# Minibinder mutations against a Butyrivibrio ESAT-6-like protein

Target, an ESAT-6-like protein from Butyrivibrio: MGTKIMVDTEKIESVKRQIEEYQRAYQGAYHRLYEIDEELNNTWKGVDSDKFSGQLKEFRGDFDDLDANITSYITFLNSAKKAYDAAQDDITTEAGKLTTDY

Starting binder: MKKKKKKKYTKNELKKLYLDLWRKIEKAIIKIMPAVKLLREIFGEDTDDNDPYDEVLDEMYDDLEKRYKHFKPPGKELEEFIKEKR

Modelled complex:
Amino acid sequence: MGTKIMVDTEKIESVKRQIEEYQRAYQGAYHRLYEIDEELNNTWKGVDSDKFSGQLKEFRGDFDDLDANITSYITFLNSAKKAYDAAQDDITTEAGKLTTDY
Amino acid sequence: MKKKKKKKYTKNELKKLYLDLWRKIEKAIIKIMPAVKLLREIFGEDTDDNDPYDEVLDEMYDDLEKRYKHFKPPGKELEEFIKEKR
Repeated sequence: MGTKIMVDTEKIESVKRQIEEYQRAYQGAYHRLYEIDEELNNTWKGVDSDKFSGQLKEFRGDFDDLDANITSYITFLNSAKKAYDAAQDDITTEAGKLTTDY
Repeated sequence: MKKKKKKKYTKNELKKLYLDLWRKIEKAIIKIMPAVKLLREIFGEDTDDNDPYDEVLDEMYDDLEKRYKHFKPPGKELEEFIKEKR
């Protein structure tokens, strides 16, 4: 039994790509939401349209903040992957030094 | 000469599309949450319980969950709005 299990950095990369895909879906959906709101305001004027537009204006900061946070998570995963890749290289180097005694 | 797409949708079609987009936002967030949870398995297998990455992953999950709950009320309100408003 080894003292340390190597982290599967390919799995980190795979999960990061999944998060990136979902982030793009999120971005596309909320950006499209504001496009629909503009079309509604241009086509329909009234109390209902004003209510939805007001709600979207209140949420814009929240949508942007979440998007920025997800980007930060992706950046973190890149940094973590780099850290584990470097640690695994160090372990491999140490193992190589123990192979023979010349 | 900006051509707008405003005449492609009726009022009811815009309402349904609006709800559909909120549902897509919700689904995207829900899909990210289990992906973050999977990262705990990937990182946790490497070290003991003092792994600093565990704290960041917990913060990620908590933030996503908070935002998911925050965004839900507009979706439910729109569902009521679509159900043959009075």

All structures and binding effects here are model predictions, not experimental measurements.

## The binder's N-terminal loop and outer aromatic residues

Trial 1 mutated Phe81 to Tyr in the binder's second helix, with no effect on affinity expected. Phe81 had rested against target Asp48 and Phe52, whereas tyrosine found no lasting partner, suggesting that those contacts contributed little. The starting binder remained the working design.

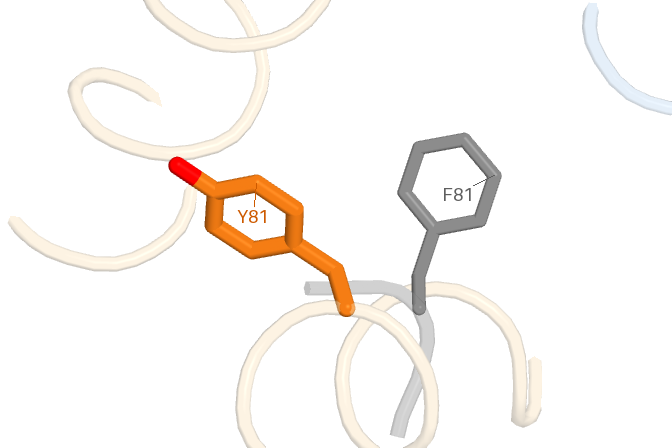
Phe81 to Tyr, with the old binder overlaid on the new pose and no target residue near enough to draw (close-ups show old side chains in gray, new ones in orange and target residues in blue). These views use one predicted model apiece and draw its polar contacts as dashes; a bond that most other predictions lack is treated as absent in the text.

Trial 2 combined Tyr9 to Trp in the N-terminal loop with Phe43 to Tyr in the first helix, and predicted affinity fell. Tyr9 had hydrogen-bonded to target Arg32 and touched Glu39; tryptophan only grazed Arg32 and Thr43. Tyr43 kept target Ile12 and Tyr84 but lost Leu77 and Ala80. Either loss could have mattered, and both mutations were dropped.

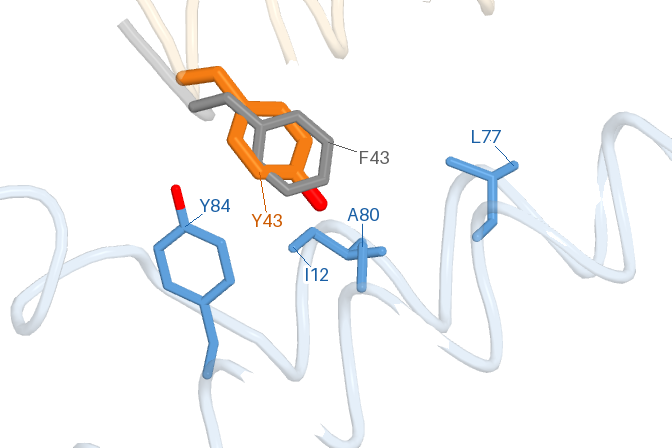
Phe43 to Tyr, with target Ile12, Leu77, Ala80 and Tyr84.

Trial 3, Lys7 to Arg, showed no real departure from the working design in predicted affinity. Both positively charged side chains only brushed target Glu39 from the loop, so Lys7 stayed.

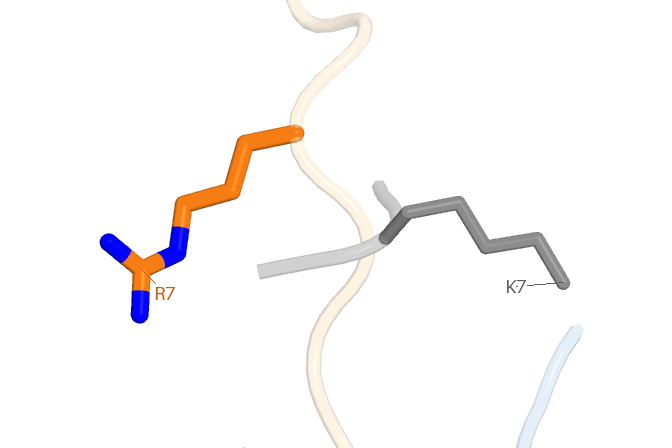
Lys7 to Arg, with the old binder overlaid on the new pose and no target residue near enough to draw.

Trial 4, Lys7 to Ala, ranked about level for predicted binding and was not kept. Alanine traded the faint contact with target Glu39 for an equally faint one with Thr43. Neither length nor charge seemed important here.

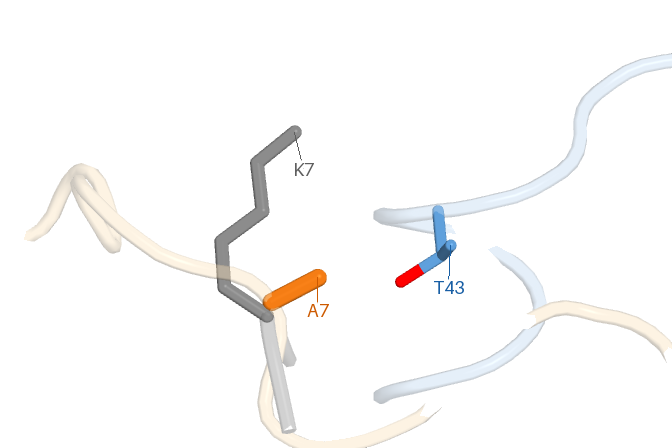
Lys7 to Ala, with target Thr43.

## Along the two helices and their connecting loop

In trial 5, Leu39 to Phe was predicted to hinder binding severely and was rejected. From the first helix, leucine had fitted against target Val15 and Leu77. The mutant could not be placed reliably on the target, perhaps because a rigid ring was too bulky for that space.

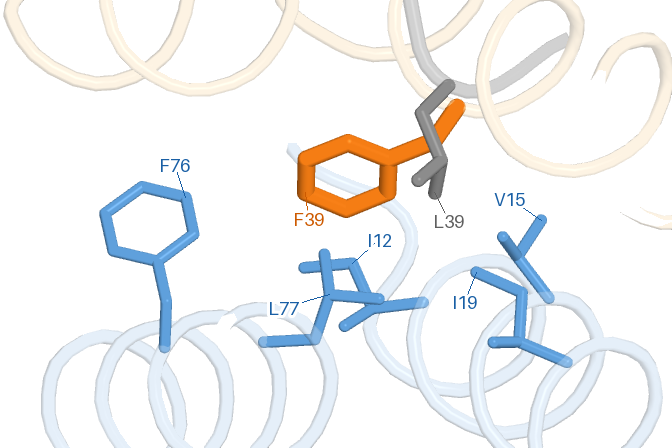
Leu39 to Phe, with target Ile12, Val15, Ile19, Phe76 and Leu77.

Trial 6 changed Phe71 to Ile in the second helix, with little effect on affinity expected. The smaller hydrophobic side chain retained target Asp62 and Phe63 but no longer reached Phe59 or Leu66. Partial coverage of this patch apparently sufficed, though Phe71 stayed.

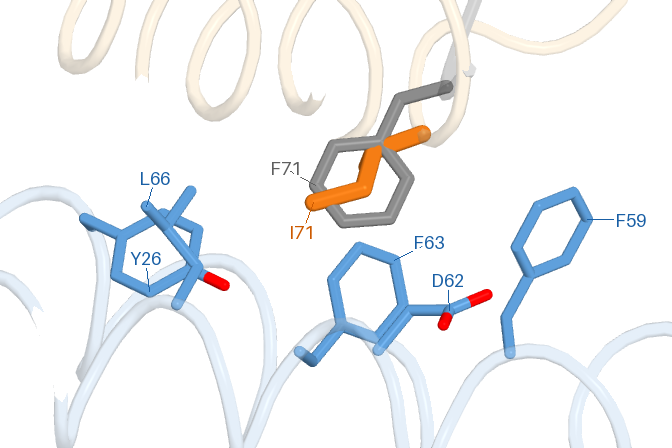
Phe71 to Ile, with target Phe59, Asp62, Phe63 and Leu66.

Trial 7, Asp46 to Tyr in the connecting loop, was affinity-neutral in the model and was not adopted. A salt bridge to target Lys4 gave way to contacts with target Ile5, Met6 and Val7. Other binder contacts shifted in both directions, so gains and losses may have cancelled.

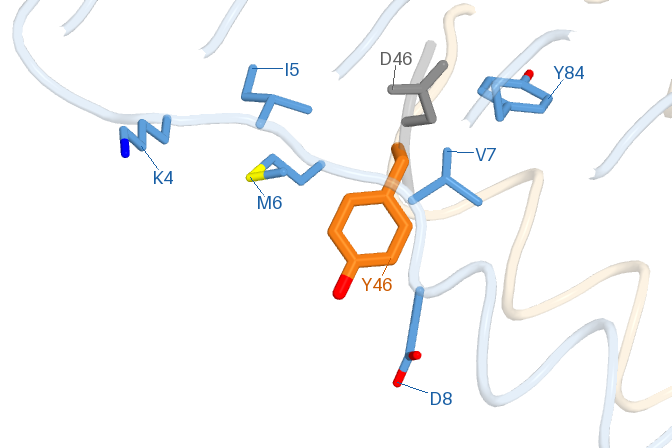
Asp46 to Tyr, with target Lys4, Ile5, Met6 and Val7.

Trial 8 paired Lys4 to Thr with Ile42 to Gln, and predicted affinity declined. Binder position 4, in the N-terminal loop, had no regular partner either way. Ile42, in the first helix, had lain against target Lys11 and Ile12, but polar glutamine merely skimmed Lys11, and neighboring binder Phe43 lost target Leu77 and Ala80. A loosened hydrophobic cluster was a plausible cause, though neither mutation was tested alone. Both were dropped.

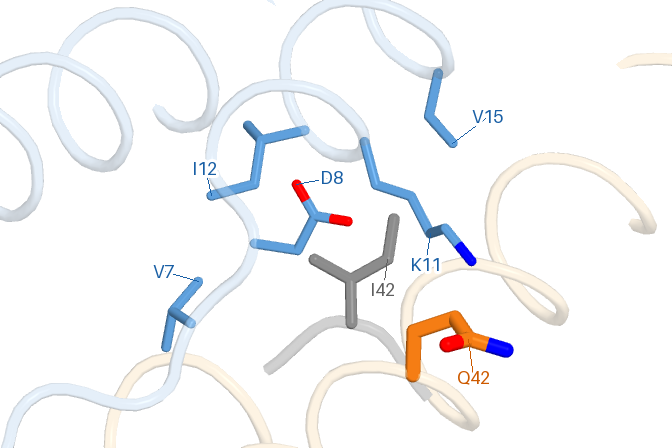
Ile42 to Gln, with target Lys11, Ile12 and Val15.

Trial 9, Lys4 to Ile with Val56 to Ile, ranked alongside the working design for predicted binding. Binder position 4 again stayed clear of the target. In the second helix, isoleucine met target Phe76 as valine had, its extra carbon finding no new partner. Neither was kept.

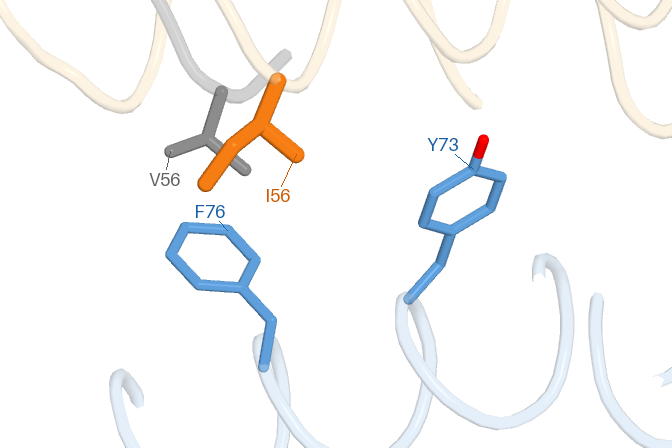
Val56 to Ile, with target Tyr73 and Phe76.

In trial 10, Trp22 to Pro with Ile42 to Tyr was predicted to harm binding greatly, and the model gave no trustworthy complex. Trp22 had spanned target Leu33, Phe59 and Phe63. Proline removes that broad surface and tends to disrupt helices, while Tyr42 may have crowded target Lys11 and Ile12. The two effects could not be separated, and the pair was discarded.

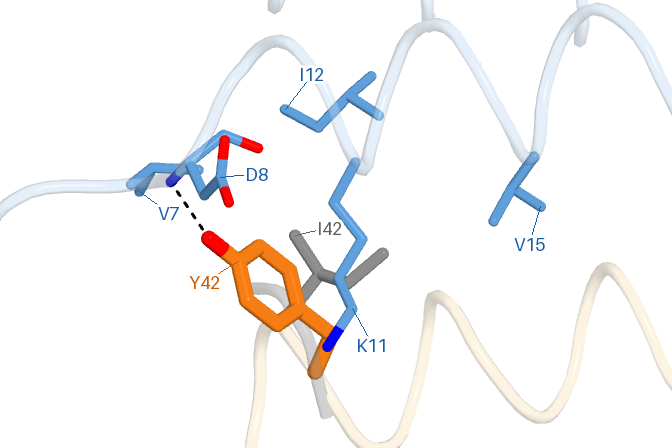
Ile42 to Tyr, with target Lys11, Ile12 and Val15.

## Around target Leu66, Val15 and Tyr73

Trial 11 mutated Arg67 to Phe in the second helix, and the expected effect on affinity was beneficial. Arginine had leaned on target Leu66 alone; phenylalanine also reached Asp62 and Phe63. A ring probably suited this largely hydrophobic patch better than a flexible, charged chain, even though binder His70 lost some packing. This variant became the working design.

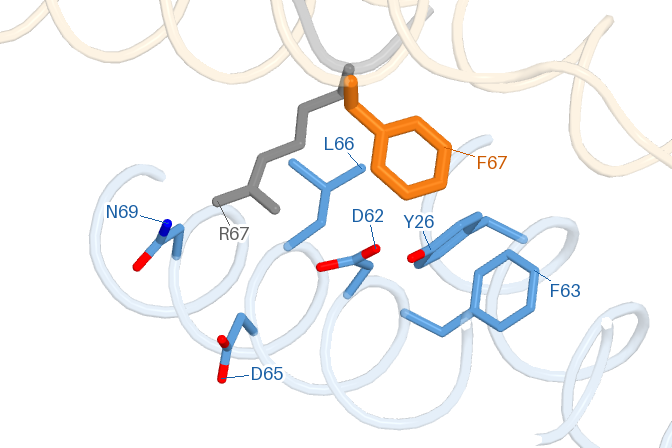
Arg67 to Phe, with target Asp62, Phe63 and Leu66.

Trial 12, Ile42 to Trp with Phe67 to Leu, sharply reduced predicted affinity and left the binder's placement uncertain. Leucine offered less surface to target Asp62, Phe63 and Leu66, while tryptophan added considerable bulk beside target Lys11 and Ile12. Both large rings tried at position 42 had now accompanied steep declines, hinting at limited room, but each came with a second mutation. Neither change was kept.

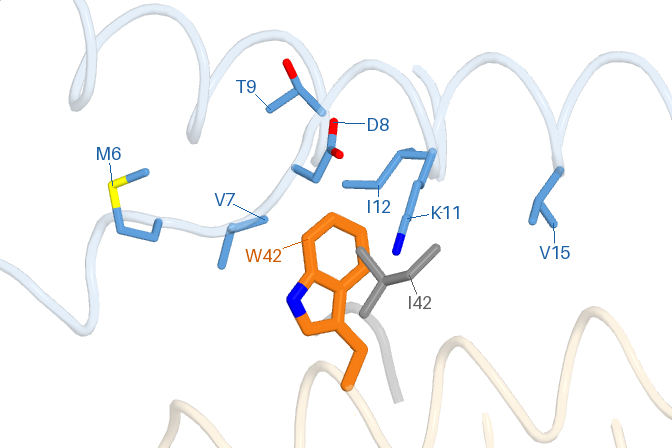
Ile42 to Trp, with target Val7, Lys11, Ile12 and Val15.

Trial 13, Leu38 to Glu in the first helix, left predicted affinity essentially unchanged. Glutamate still touched target Val15, presumably through the nonpolar stem of its side chain, so the position seemed to tolerate charge. The working design stayed as it was.

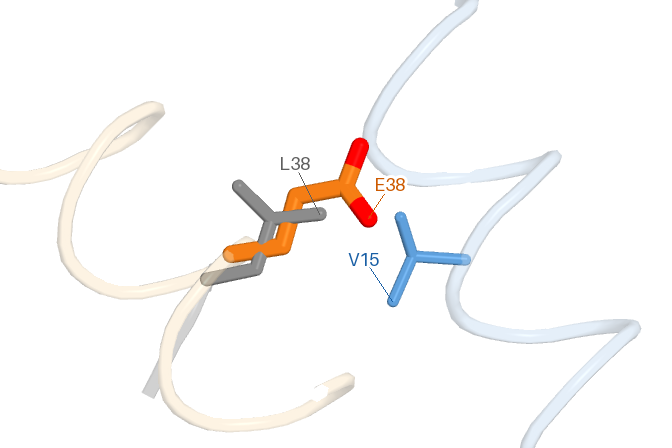
Leu38 to Glu, with target Val15.

Trial 14 joined Leu38 to Glu with Met60 to Phe and ranked higher for predicted binding. In the second helix, Phe60 kept methionine's contacts with target Ile19 and Tyr73 and added Ile70, apparently filling the hydrophobic space more fully. Glu38 retained target Val15 and now formed a salt bridge with target Lys11. Since Glu38 alone had been neutral, the gain seemed to depend on Phe60, possibly helped by that bridge. Both entered the working design.

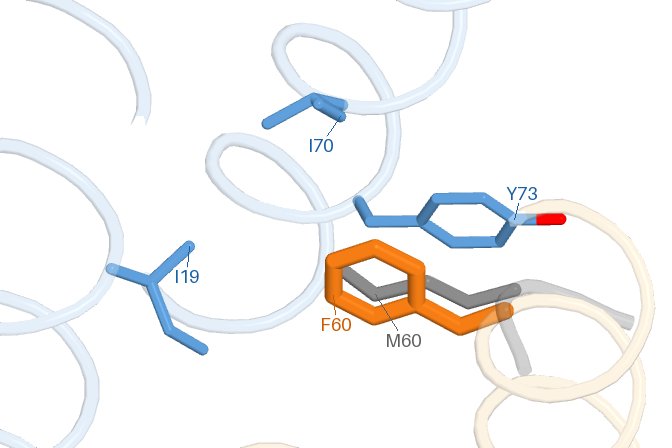
Met60 to Phe, with target Ile19, Ile70 and Tyr73.

## The binder's flanks

In trial 15, Glu77 to Gly was predicted to be binding-neutral. Neither residue engaged the target consistently from this spot in the second helix, so there was apparently little to lose. Glu77 stayed.

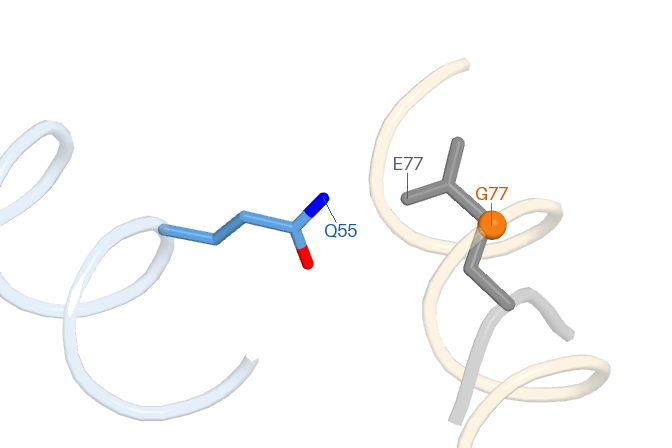
Glu77 to Gly, with target Gln55.

Trial 16 changed Phe81 to Lys, with little effect on affinity expected. The ring had been touching target Asp48 and Lys51, while lysine formed no stable contact, even with the acidic Asp48. As with tyrosine earlier, the ring's contacts appeared dispensable, and the mutation was not adopted.

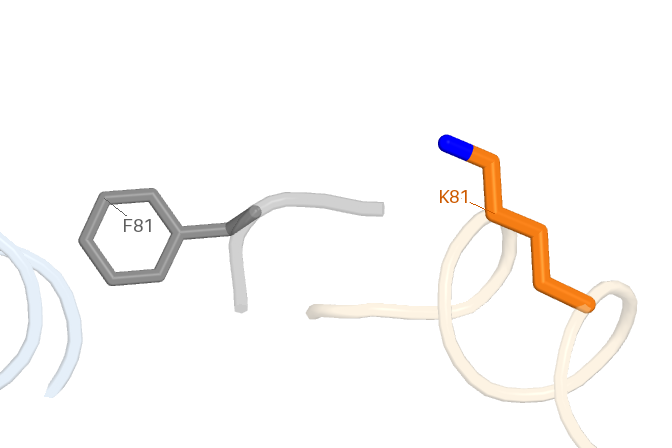
Phe81 to Lys, with the old binder overlaid on the new pose and no target residue near enough to draw.

Trial 17, Lys6 to Leu with Pro74 to Arg, enhanced predicted affinity. In the loop, Leu6 lightly touched target Arg32 and Glu39, where lysine had had no regular partner. In the second helix, Arg74 preserved proline's contact with target Phe59 and added a salt bridge to Glu58. Binder Glu77 also gained a salt bridge to target Lys51. Charge pairing and relief of a helical proline could explain the gain, but neither mutation was isolated. Both were carried forward.

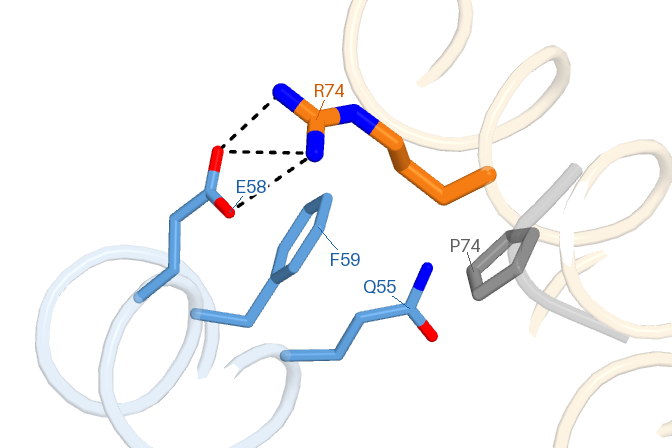
Pro74 to Arg, with target Gln55, Glu58 and Phe59.

Trial 18, Phe43 to Tyr with Lys85 to His, roughly matched the working design in predicted affinity and was not kept. Tyr43 again held target Ile12 and Tyr84 while losing Leu77 and Ala80. Near the binder's C-terminus, histidine grazed target Asp48 as lysine had. This tolerance of Tyr43 cast more suspicion on Trp9 in trial 2, although the surrounding sequence differed.

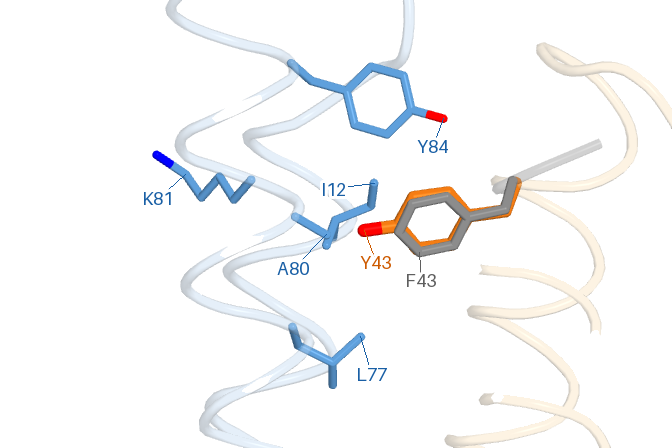
Phe43 to Tyr, with target Ile12, Leu77, Ala80 and Tyr84.

## What the target asks of a binder

The best design came from trial 17 and carried Leu6, Glu38, Phe60, Phe67 and Arg74. Its predicted binding was far better than the starting binder's, and its interface was modelled with confidence.

Final binder: MKKKKLKKYTKNELKKLYLDLWRKIEKAIIKIMPAVKELREIFGEDTDDNDPYDEVLDEFYDDLEKFYKHFKPRGKELEEFIKEKR

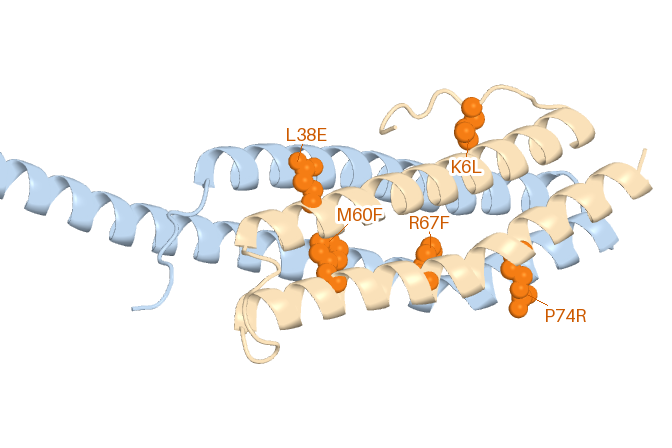
The final complex, with the target in pale blue, the binder in pale orange and side chains that differ from the start as orange spheres.

The predictions favored a long hydrophobic face across two helices. In the binder's first helix, Tyr18, Leu21, Trp22 and Ile25 together covered target Tyr26, Leu33, Ile36, Phe52, Leu56, Phe59 and Phe63, though only Trp22 was varied. Further along, medium-sized aliphatic residues at binder positions 39 and 42 suited target Ile12 and Val15, with Phe43 beside them. In the second helix, the model favored phenylalanine at 60, against target Ile19, Ile70 and Tyr73, and at 67, against target Phe63 and Leu66.

Around this core, the favored design paired opposite charges: binder Glu38, Arg74 and Glu77 with target Lys11, Glu58 and Lys51, respectively, though no bridge was shown to help by itself. Binder positions 7, 46, 71 and 81 tolerated the substitutions tried, without predicted gain.

The predictions argued most directly against phenylalanine at binder position 39. On the weaker evidence of paired mutations, they also discouraged large rings or glutamine at 42, proline at 22, and tryptophan at 9.